The target was a DKNYY family protein from an unclassified Flavobacterium.

Target sequence: MKYITILVFLFGLNMFAQDSIVMKQSKSVMFSNWYVFYADSTFKHYFQTDDGQMWFGVGNYEDKGRKRILKFKDPDLNFKWIVKAHYESNFERILTRKKSRFKSKDYYHTSRRKFVYFEPVKKQ

Starting minibinder sequence: MSEEETKTYKLFVRFEFMGRPAYMELEVEPPSDVELTDEDLYEIAEKVFKQFGLPFDPSKVTIEKTLQ

Modelled complex:
């Protein structure tokens, strides 16, 4: 009985157990373009231009077969006056699953190709 | 004469994102008889940063306002 050691430890599971998937546009040297998809069907979007301007988006997504349909929404700031940001609100985008990648239209004209790809970013 | 006219300020918010200079533009519409204080500006920026999951350090954020 005195050798029964309780190997119970409360560990912060938030380090590597985040229920989010980060998808980054491939071949993006002079800009960044990222989606973060959460298990609750919300997403965040980040785009930074080569001159440093940041565009942020939030919304919900729905999967229909191989398509992920994104619906951007205005963020709720809960501030005493009207605050407007030039977010990509009320915008719908469609990403098509191709194995581990998403195929997307080139909404920001980052490439000479018609389509761009988003690849998962490893979280360790 | 309680006309609630508003005025529009453009906010140019400068910060650092992943080790690189970054900026965003916001608009705020207070009543015309209200002075927009620095405290208001930084409260707005904090709420925006929180909404987008960005770390907020007011000592590393600068905000310029321009009346439209």
């Amino acid at each position: 009985m005195k050798y029964i050691t309780i190997l119970v430890f409360l560990f912060g599971l938030n380090m590597f157990a985040q229920d989010s998937i980060v998808m980054k546009q491939s071949k993006s040297v002079m800009f960044s373009n990222w989606y973060v998809f959460y298990a609750d069907s919300t997403f965040k979007h980040y785009f930074q231009t080569d001159d440093g301007q940041m565009w942020f988006g939030v919304g919900n997504y729905e999967d229909k077969g191989r398509k992920r349909i994104l619906k951007f929404k205005d963020p709720d700031l809960n501030f005493k006056w009207i605050v407007k940001a030039h977010y990509e609100s009320n915008f719908e985008r469609i990403l098509t699953r191709k194995k581990s990648r998403f195929k997307s239209k080139d909404y920001y004209h980052t490439s000479r190709r018609k389509f761009v790809y988003f690849e998962p970013v490893k979280k360790q | 004469m309680s006309e609630e006219e508003t005025k529009t300020y453009k906010l140019f918010v400068r910060f650092e994102f992943m080790g690189r200079p970054a900026y965003m533009e916001l608009e705020v519409e207070p009543p015309s008889d209200v002075e927009l204080t620095d405290e208001d500006l930084y409260e707005i920026a904090e709420k925006v940063f929180k909404q987008f999951g960005l770390p907020f350090d007011p000592s590393k954020v600068t905000i310029e306002k321009t009346l439209q």

All structures and binding changes were computed rather than measured, and reflect how a structure prediction model rated each mutant's interface.

## Mutant Y23F

Tyr23, on the binder's second strand, hydrogen-bonded to target Asp51, lay against Gly52 and Gln53, and paired its backbone with those of Gly52 and Met54. Replacing it with phenylalanine left predicted binding essentially unchanged, so the starting design remained the reference, the best design so far. Phe23 lost the hydrogen bond to Asp51 but still touched that residue and kept the backbone pairing, suggesting that the hydroxyl was dispensable.

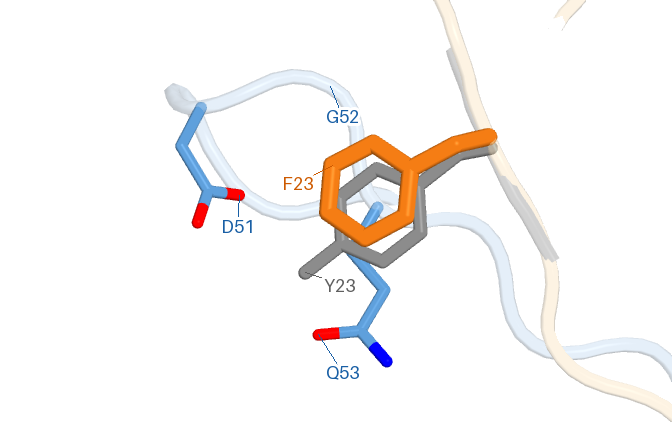
Y23F beside target Asp51, Gly52 and Gln53, with the old side chain in gray, the new one in orange and target residues in blue. Here and below, any dashes link polar atoms that lie close in one sampled model; the description keeps to bonds found in a majority of the models.

## Mutant Y23R

The same tyrosine, with its hydrogen bond to target Asp51, was next changed to arginine. Predicted binding was comparable to that of the reference. Arg23 formed a salt bridge with Asp51, hydrogen-bonded to its backbone and preserved the strand pairing, while binder Lys47 lost its hydrogen bond to target Asn78. The new charge pair may only have compensated for what was given up.

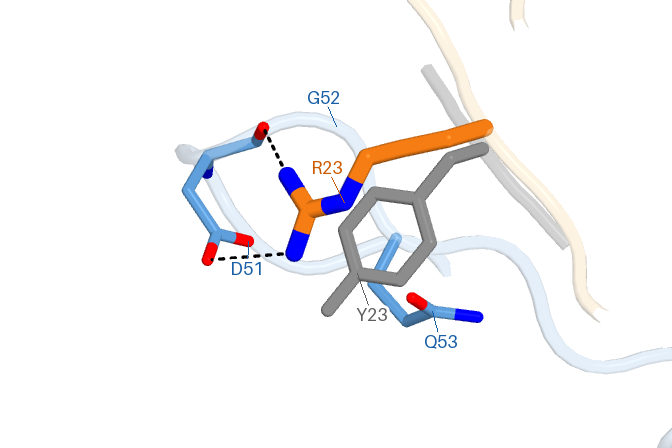
Y23R with target Asp51, Gly52 and Gln53.

## Mutant E25Q

Glu25, also on the second strand, only grazed target Gln53, Ala85 and His86. Its conversion to glutamine made no appreciable difference to predicted binding. Gln25 retained just a marginal contact with Gln53, so the negative charge probably contributed little.

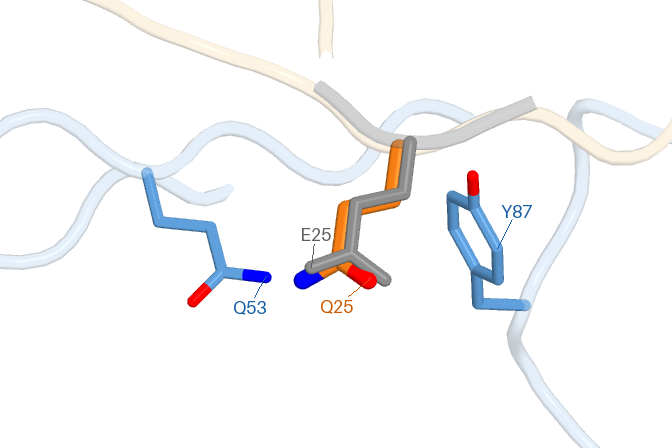
E25Q with target Gln53 and Tyr87.

## Mutant A22S

Serine was substituted for Ala22, a second-strand residue that rested against target Met54. Predicted binding became stronger, and this mutant was adopted as the reference. Ser22 stayed in contact with Met54 and added a hydrogen bond to target Gln48. The likely advantage was that serine could reach a polar partner while taking up little more room than alanine.

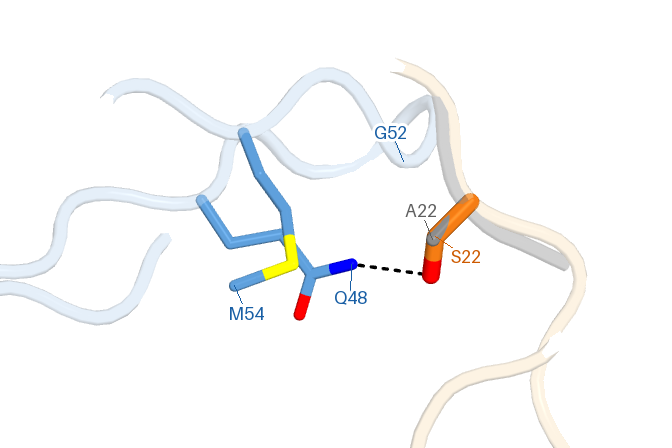
A22S with target Gln48, Gly52 and Met54, the old binder superimposed on the new pose.

## Mutant E27A

Glu27, further along the second strand, engaged target Lys84 through a hydrogen bond between their backbones. When it was shortened to alanine, predicted binding held level with the new reference. The hydrogen bond persisted, as expected of an interaction that does not involve the side chain.

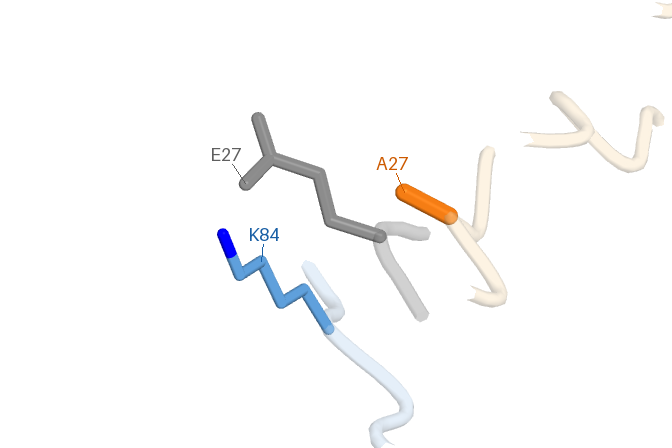
E27A with target Lys84.

## Mutant F15Y

On the binder's first strand, Phe15 leaned on target Met54 and was mutated to tyrosine. The mutant was predicted to bind more weakly and was set aside. Tyr15 made only glancing contact with target Met54 and Phe56, while binder Ser22 and Phe52 lost touch with target Met54 and Gly57, respectively. The hydroxyl was probably hard to accommodate in these hydrophobic surroundings, disturbing the neighbouring packing.

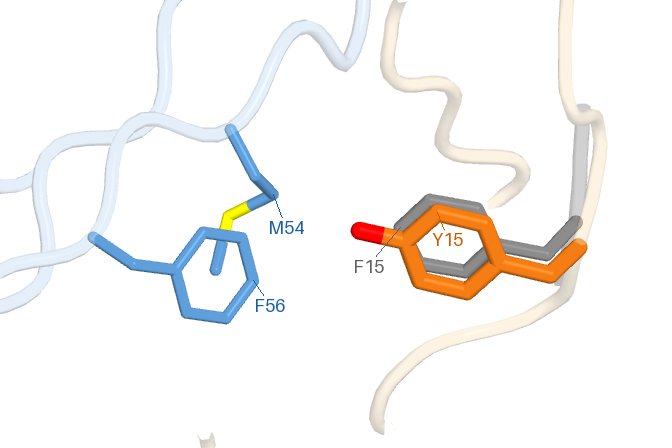
F15Y with target Met54 and Phe56.

## Mutant F52Y

Tyrosine was also tried in place of Phe52, which sat on the binder's first helix, contacted target Phe56, Gly57, Val58 and Ala85, and hydrogen-bonded through its backbone to target Tyr46. No clear change in predicted binding followed. Tyr52 lost the interactions with Tyr46 and Ala85 but still covered Phe56, Gly57 and Val58, which may have been the ring's main contribution.

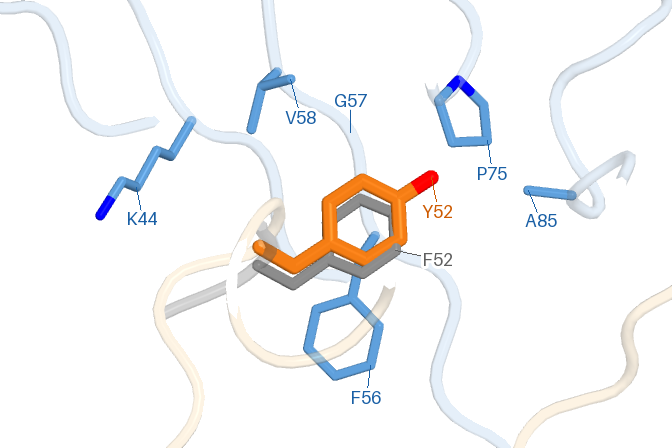
F52Y with target Lys44, Phe56, Gly57, Val58, Pro75 and Ala85.

## Mutant Y23P

Proline was introduced at binder Tyr23, the strand residue that contacted target Asp51, Gly52 and Gln53 and shared backbone hydrogen bonds with Gly52 and Met54. Predicted binding was far weaker, and the reference was retained. The binder could not be placed reliably on the target, so no new contacts could be assigned. Proline lacks an amide hydrogen and fits poorly within a β-strand, and it most likely broke the backbone pairing that phenylalanine and arginine had preserved.

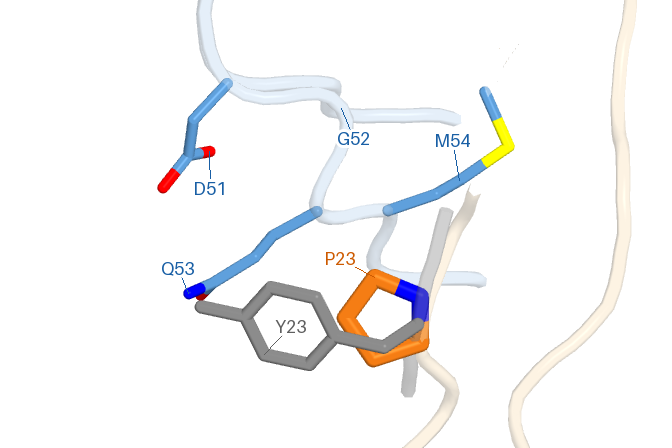
Y23P with target Asp51, Gly52, Gln53 and Met54.

## Mutant L54I

Leu54, in the loop after the binder's first helix, touched target Phe56 and was exchanged for isoleucine. The two isomers gave similar predicted binding. Ile54 still met Phe56, although binder Ser22 lost contact with target Met54. Either branching pattern apparently supplied enough hydrophobic surface for the aromatic ring.

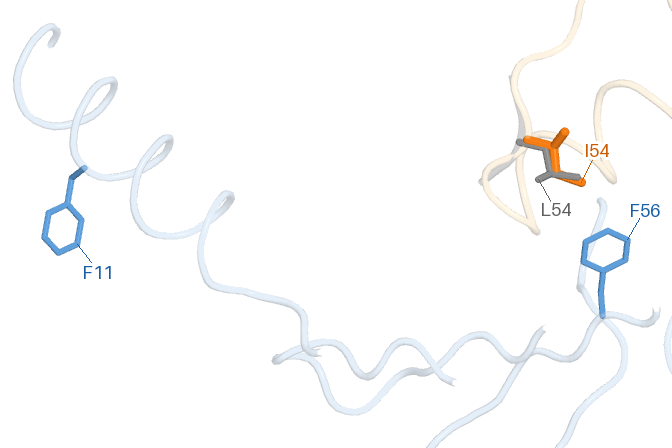
L54I with target Phe11 and Phe56.

## Mutant E27Q

Binder Glu27, whose backbone paired with that of target Lys84, was this time replaced by glutamine. The effect on predicted binding was negligible. Gln27 maintained the pairing, as alanine had, reinforcing the inference that this position acted through its main chain.

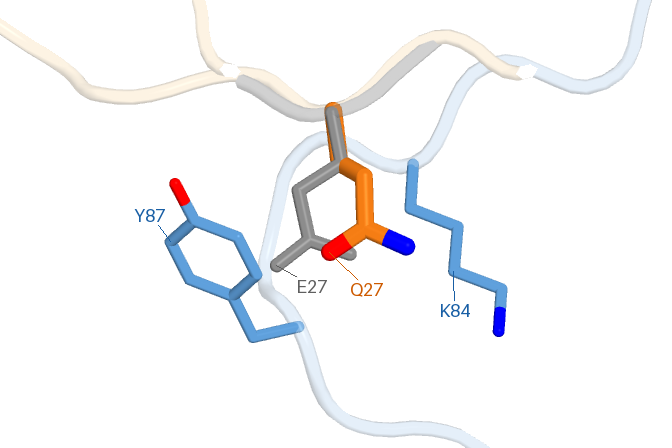
E27Q with target Lys84 and Tyr87.

## Mutant Q51M

Gln51, on the first helix, lay against target Pro75 and hydrogen-bonded to the backbone of Asp76. With methionine in its place, predicted binding stayed about the same. Met51 gave up the hydrogen bond but extended along target Pro75, Asp76 and Leu77, so broader nonpolar contact may have balanced the lost polar one.

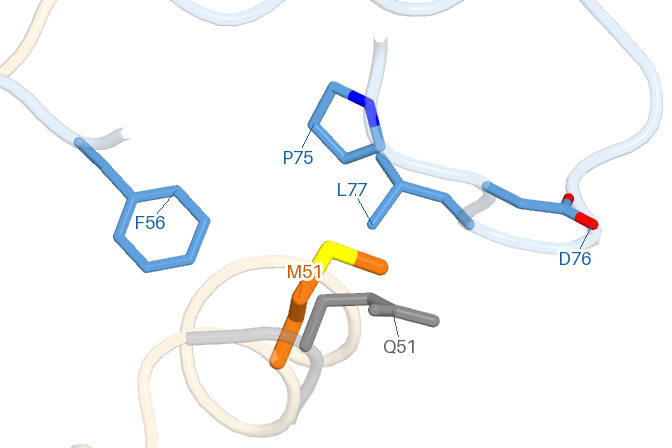
Q51M with target Phe56, Pro75, Asp76 and Leu77.

## Mutant V48L

One helical turn earlier, binder Val48 contacted target Leu77. Enlarging it to leucine neither strengthened nor weakened predicted binding appreciably. Leu48 kept the same partner, while elsewhere binder Glu27 gained a hydrogen bond and packing with target His86, and binder Lys47 parted from target Phe79. The extra bulk seemed to redistribute contacts without net benefit.

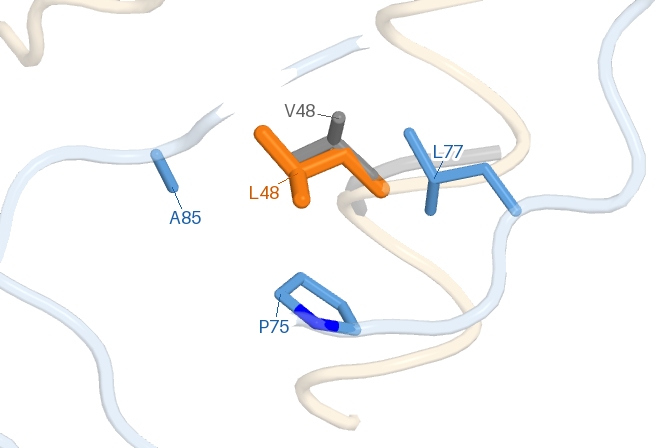
V48L with target Pro75, Leu77 and Ala85.

## Mutant P21R

Pro21, early in the binder's second strand, only brushed target Gly52 before being changed to arginine. Predicted binding remained close to that of the reference. Arg21 was similarly peripheral, skimming target Gln48 and Gly52. Binder Arg20 gained a hydrogen bond to target Ser32 and binder Leu54 reached target Tyr46, but the first helix lost contacts with target Gly57, Pro75 and Leu77. These shifts plausibly cancelled out.

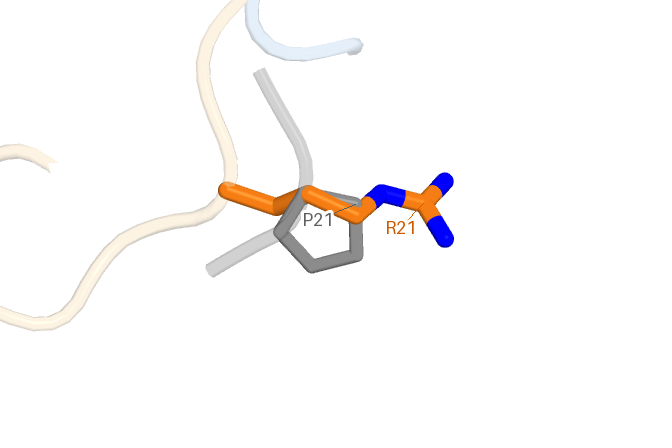
P21R, with no target residue near enough to be drawn.

## Mutant E29S

At the other end of that strand, binder Glu29 formed a salt bridge with target Lys84, and both touched target Ile82 and paired with its backbone. Substitution by serine had little effect on predicted binding. Yet Ser29 lost those interactions, making only faint contact with target Trp81 and Ile82. The contacts did not explain why this loss was tolerated.

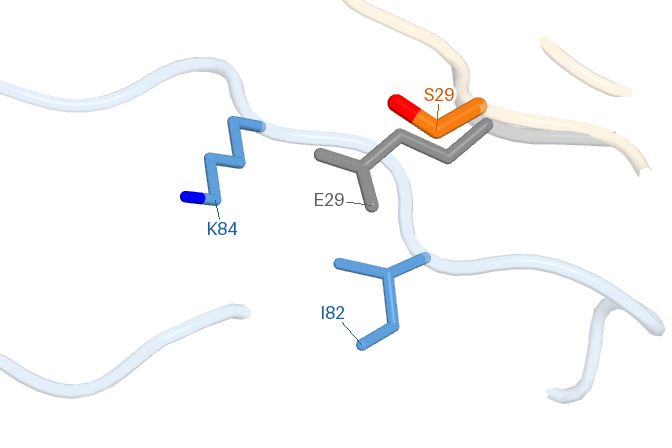
E29S with target Ile82 and Lys84.

## Mutant Y23I

Isoleucine replaced binder Tyr23, removing the ring that lay along target Asp51, Gly52 and Gln53. The mutant roughly matched the reference in predicted binding. Ile23 kept only the backbone hydrogen bonds to target Gly52 and Met54. Binder Glu25 now met target Gln53, whereas binder Phe15 and Lys47 lost their respective links to target Met54 and Asn78. Taken together, the substitutions at position 23 implied that strand pairing mattered much more than side-chain contacts.

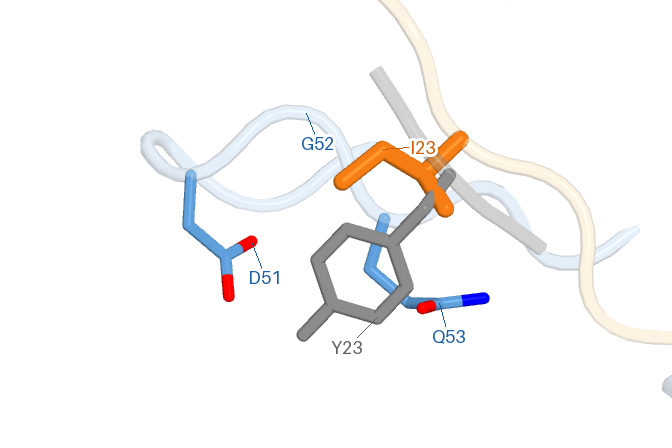
Y23I with target Asp51, Gly52 and Gln53.

## Mutant I44M

Ile44, on the first helix, nestled against target Phe79 and Val83 and was mutated to methionine. Predicted binding hardly moved. Met44 reached the same residues, although binder Val28 and Phe52 lost contact with target Val83 and Gly57, respectively. This hydrophobic patch appeared to accept a flexible side chain as readily as a branched one.

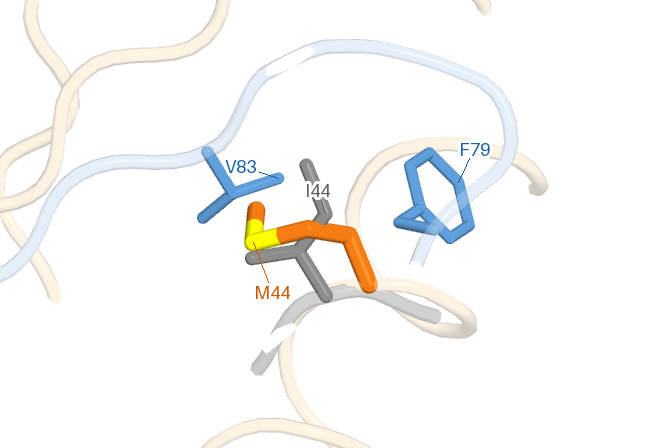
I44M with target Phe79 and Val83.

## Mutant L36P

Leu36, in the loop between the binder's second strand and first helix, lay against target Trp81. Proline at this site strengthened predicted binding, making A22S+L36P the reference.

Pro36 retained the contact with Trp81, which binder Ile44 now also reached, and binder Met18 and Leu54 gained contacts with target Trp34 and Tyr46, respectively. In exchange, binder Glu29 lost its salt bridge to target Lys84, and binder Val34 and Val48 drew away from target Trp81 and Leu77, respectively. Proline may have stiffened the loop in a shape that seated the helix better around the tryptophan, though the mixed gains and losses left the cause uncertain.

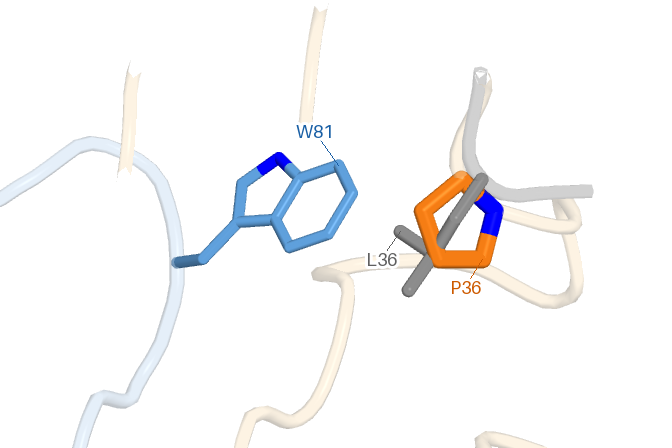
L36P with target Trp81, the old binder superimposed on the new pose.

## Mutant Q51E

In the updated reference, Gln51 on the first helix touched target Asp76 and Leu77 and hydrogen-bonded to the Asp76 backbone. Changing it to glutamate gave stronger predicted binding, and the mutation was carried forward.

Glu51 kept those interactions, added contact with target Pro75, and hydrogen-bonded through its own backbone to target Lys44. Nearby, binder Lys47 formed a salt bridge with Asp76. The new carboxylate lay close to the like charge of Asp76, which is normally unfavourable, but the neighbouring lysines may have offset the repulsion and allowed a closer fit to this target loop.

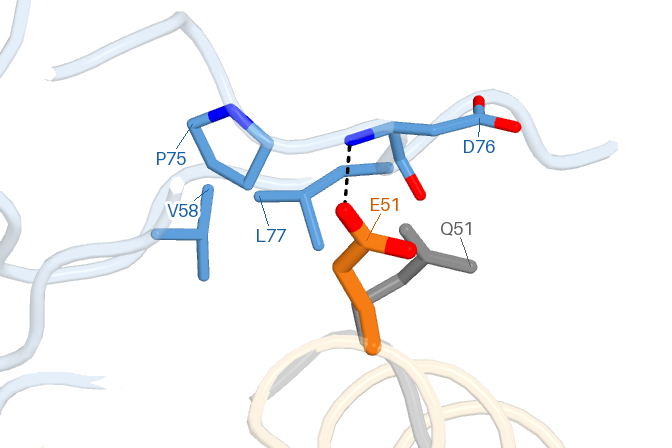
Q51E with target Val58, Pro75, Asp76 and Leu77.

## The final design and the target's preferences

The best design overall was A22S+L36P+Q51E. Its interface was modelled with confidence, and its predicted binding was far stronger than that of the starting design.

Final minibinder sequence: MSEEETKTYKLFVRFEFMGRPSYMELEVEPPSDVEPTDEDLYEIAEKVFKEFGLPFDPSKVTIEKTLQ

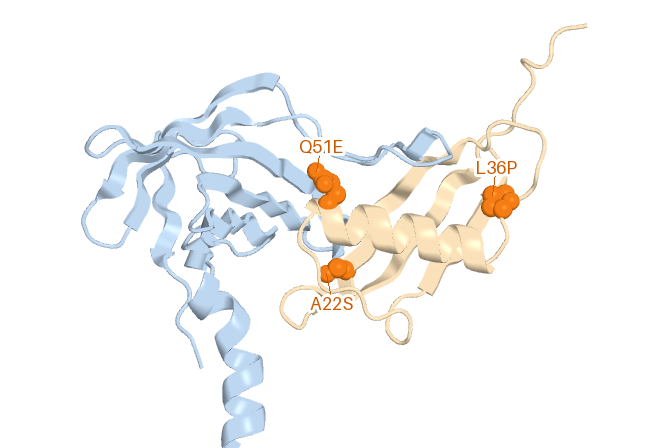
The final complex, with the target in pale blue, the binder in pale orange and the side chains that differ from the start as orange spheres.

The predictions favoured a binder whose second strand paired with the target backbone, especially through position 23 with target Gly52 and Met54. Tyrosine, phenylalanine, arginine and isoleucine all served there. Next to it, serine was preferred to alanine at position 22, probably because it could hydrogen-bond to target Gln48. The side chains at binder positions 21, 25, 27 and 29 tolerated every substitution tried.

Much of the remaining interface covered two hydrophobic regions of the target. The one around Trp34, Tyr46, Met54 and Phe56 was met by binder Phe15, Phe17, Met18, Met24, Phe52 and Leu54, with tyrosine acceptable at 52 and isoleucine at 54. The other, formed by target Phe79, Trp81 and Val83, was met by binder Val28, Pro30, Pro31, Pro36 and Ile44, with proline favoured over leucine at 36 and methionine acceptable at 44. At its border, binder Asp40 and Glu43 formed salt bridges with target Lys80, as binder Lys47 did with target Asp76, although these positions were never varied. Nearby, glutamate was the preferred residue at binder position 51.

The predictions thus favoured an intact pairing strand, nonpolar cover for both hydrophobic regions, and serine, proline and glutamate at binder positions 22, 36 and 51. They argued against adding a hydroxyl to binder Phe15 and, most strongly, against proline in the paired strand at position 23.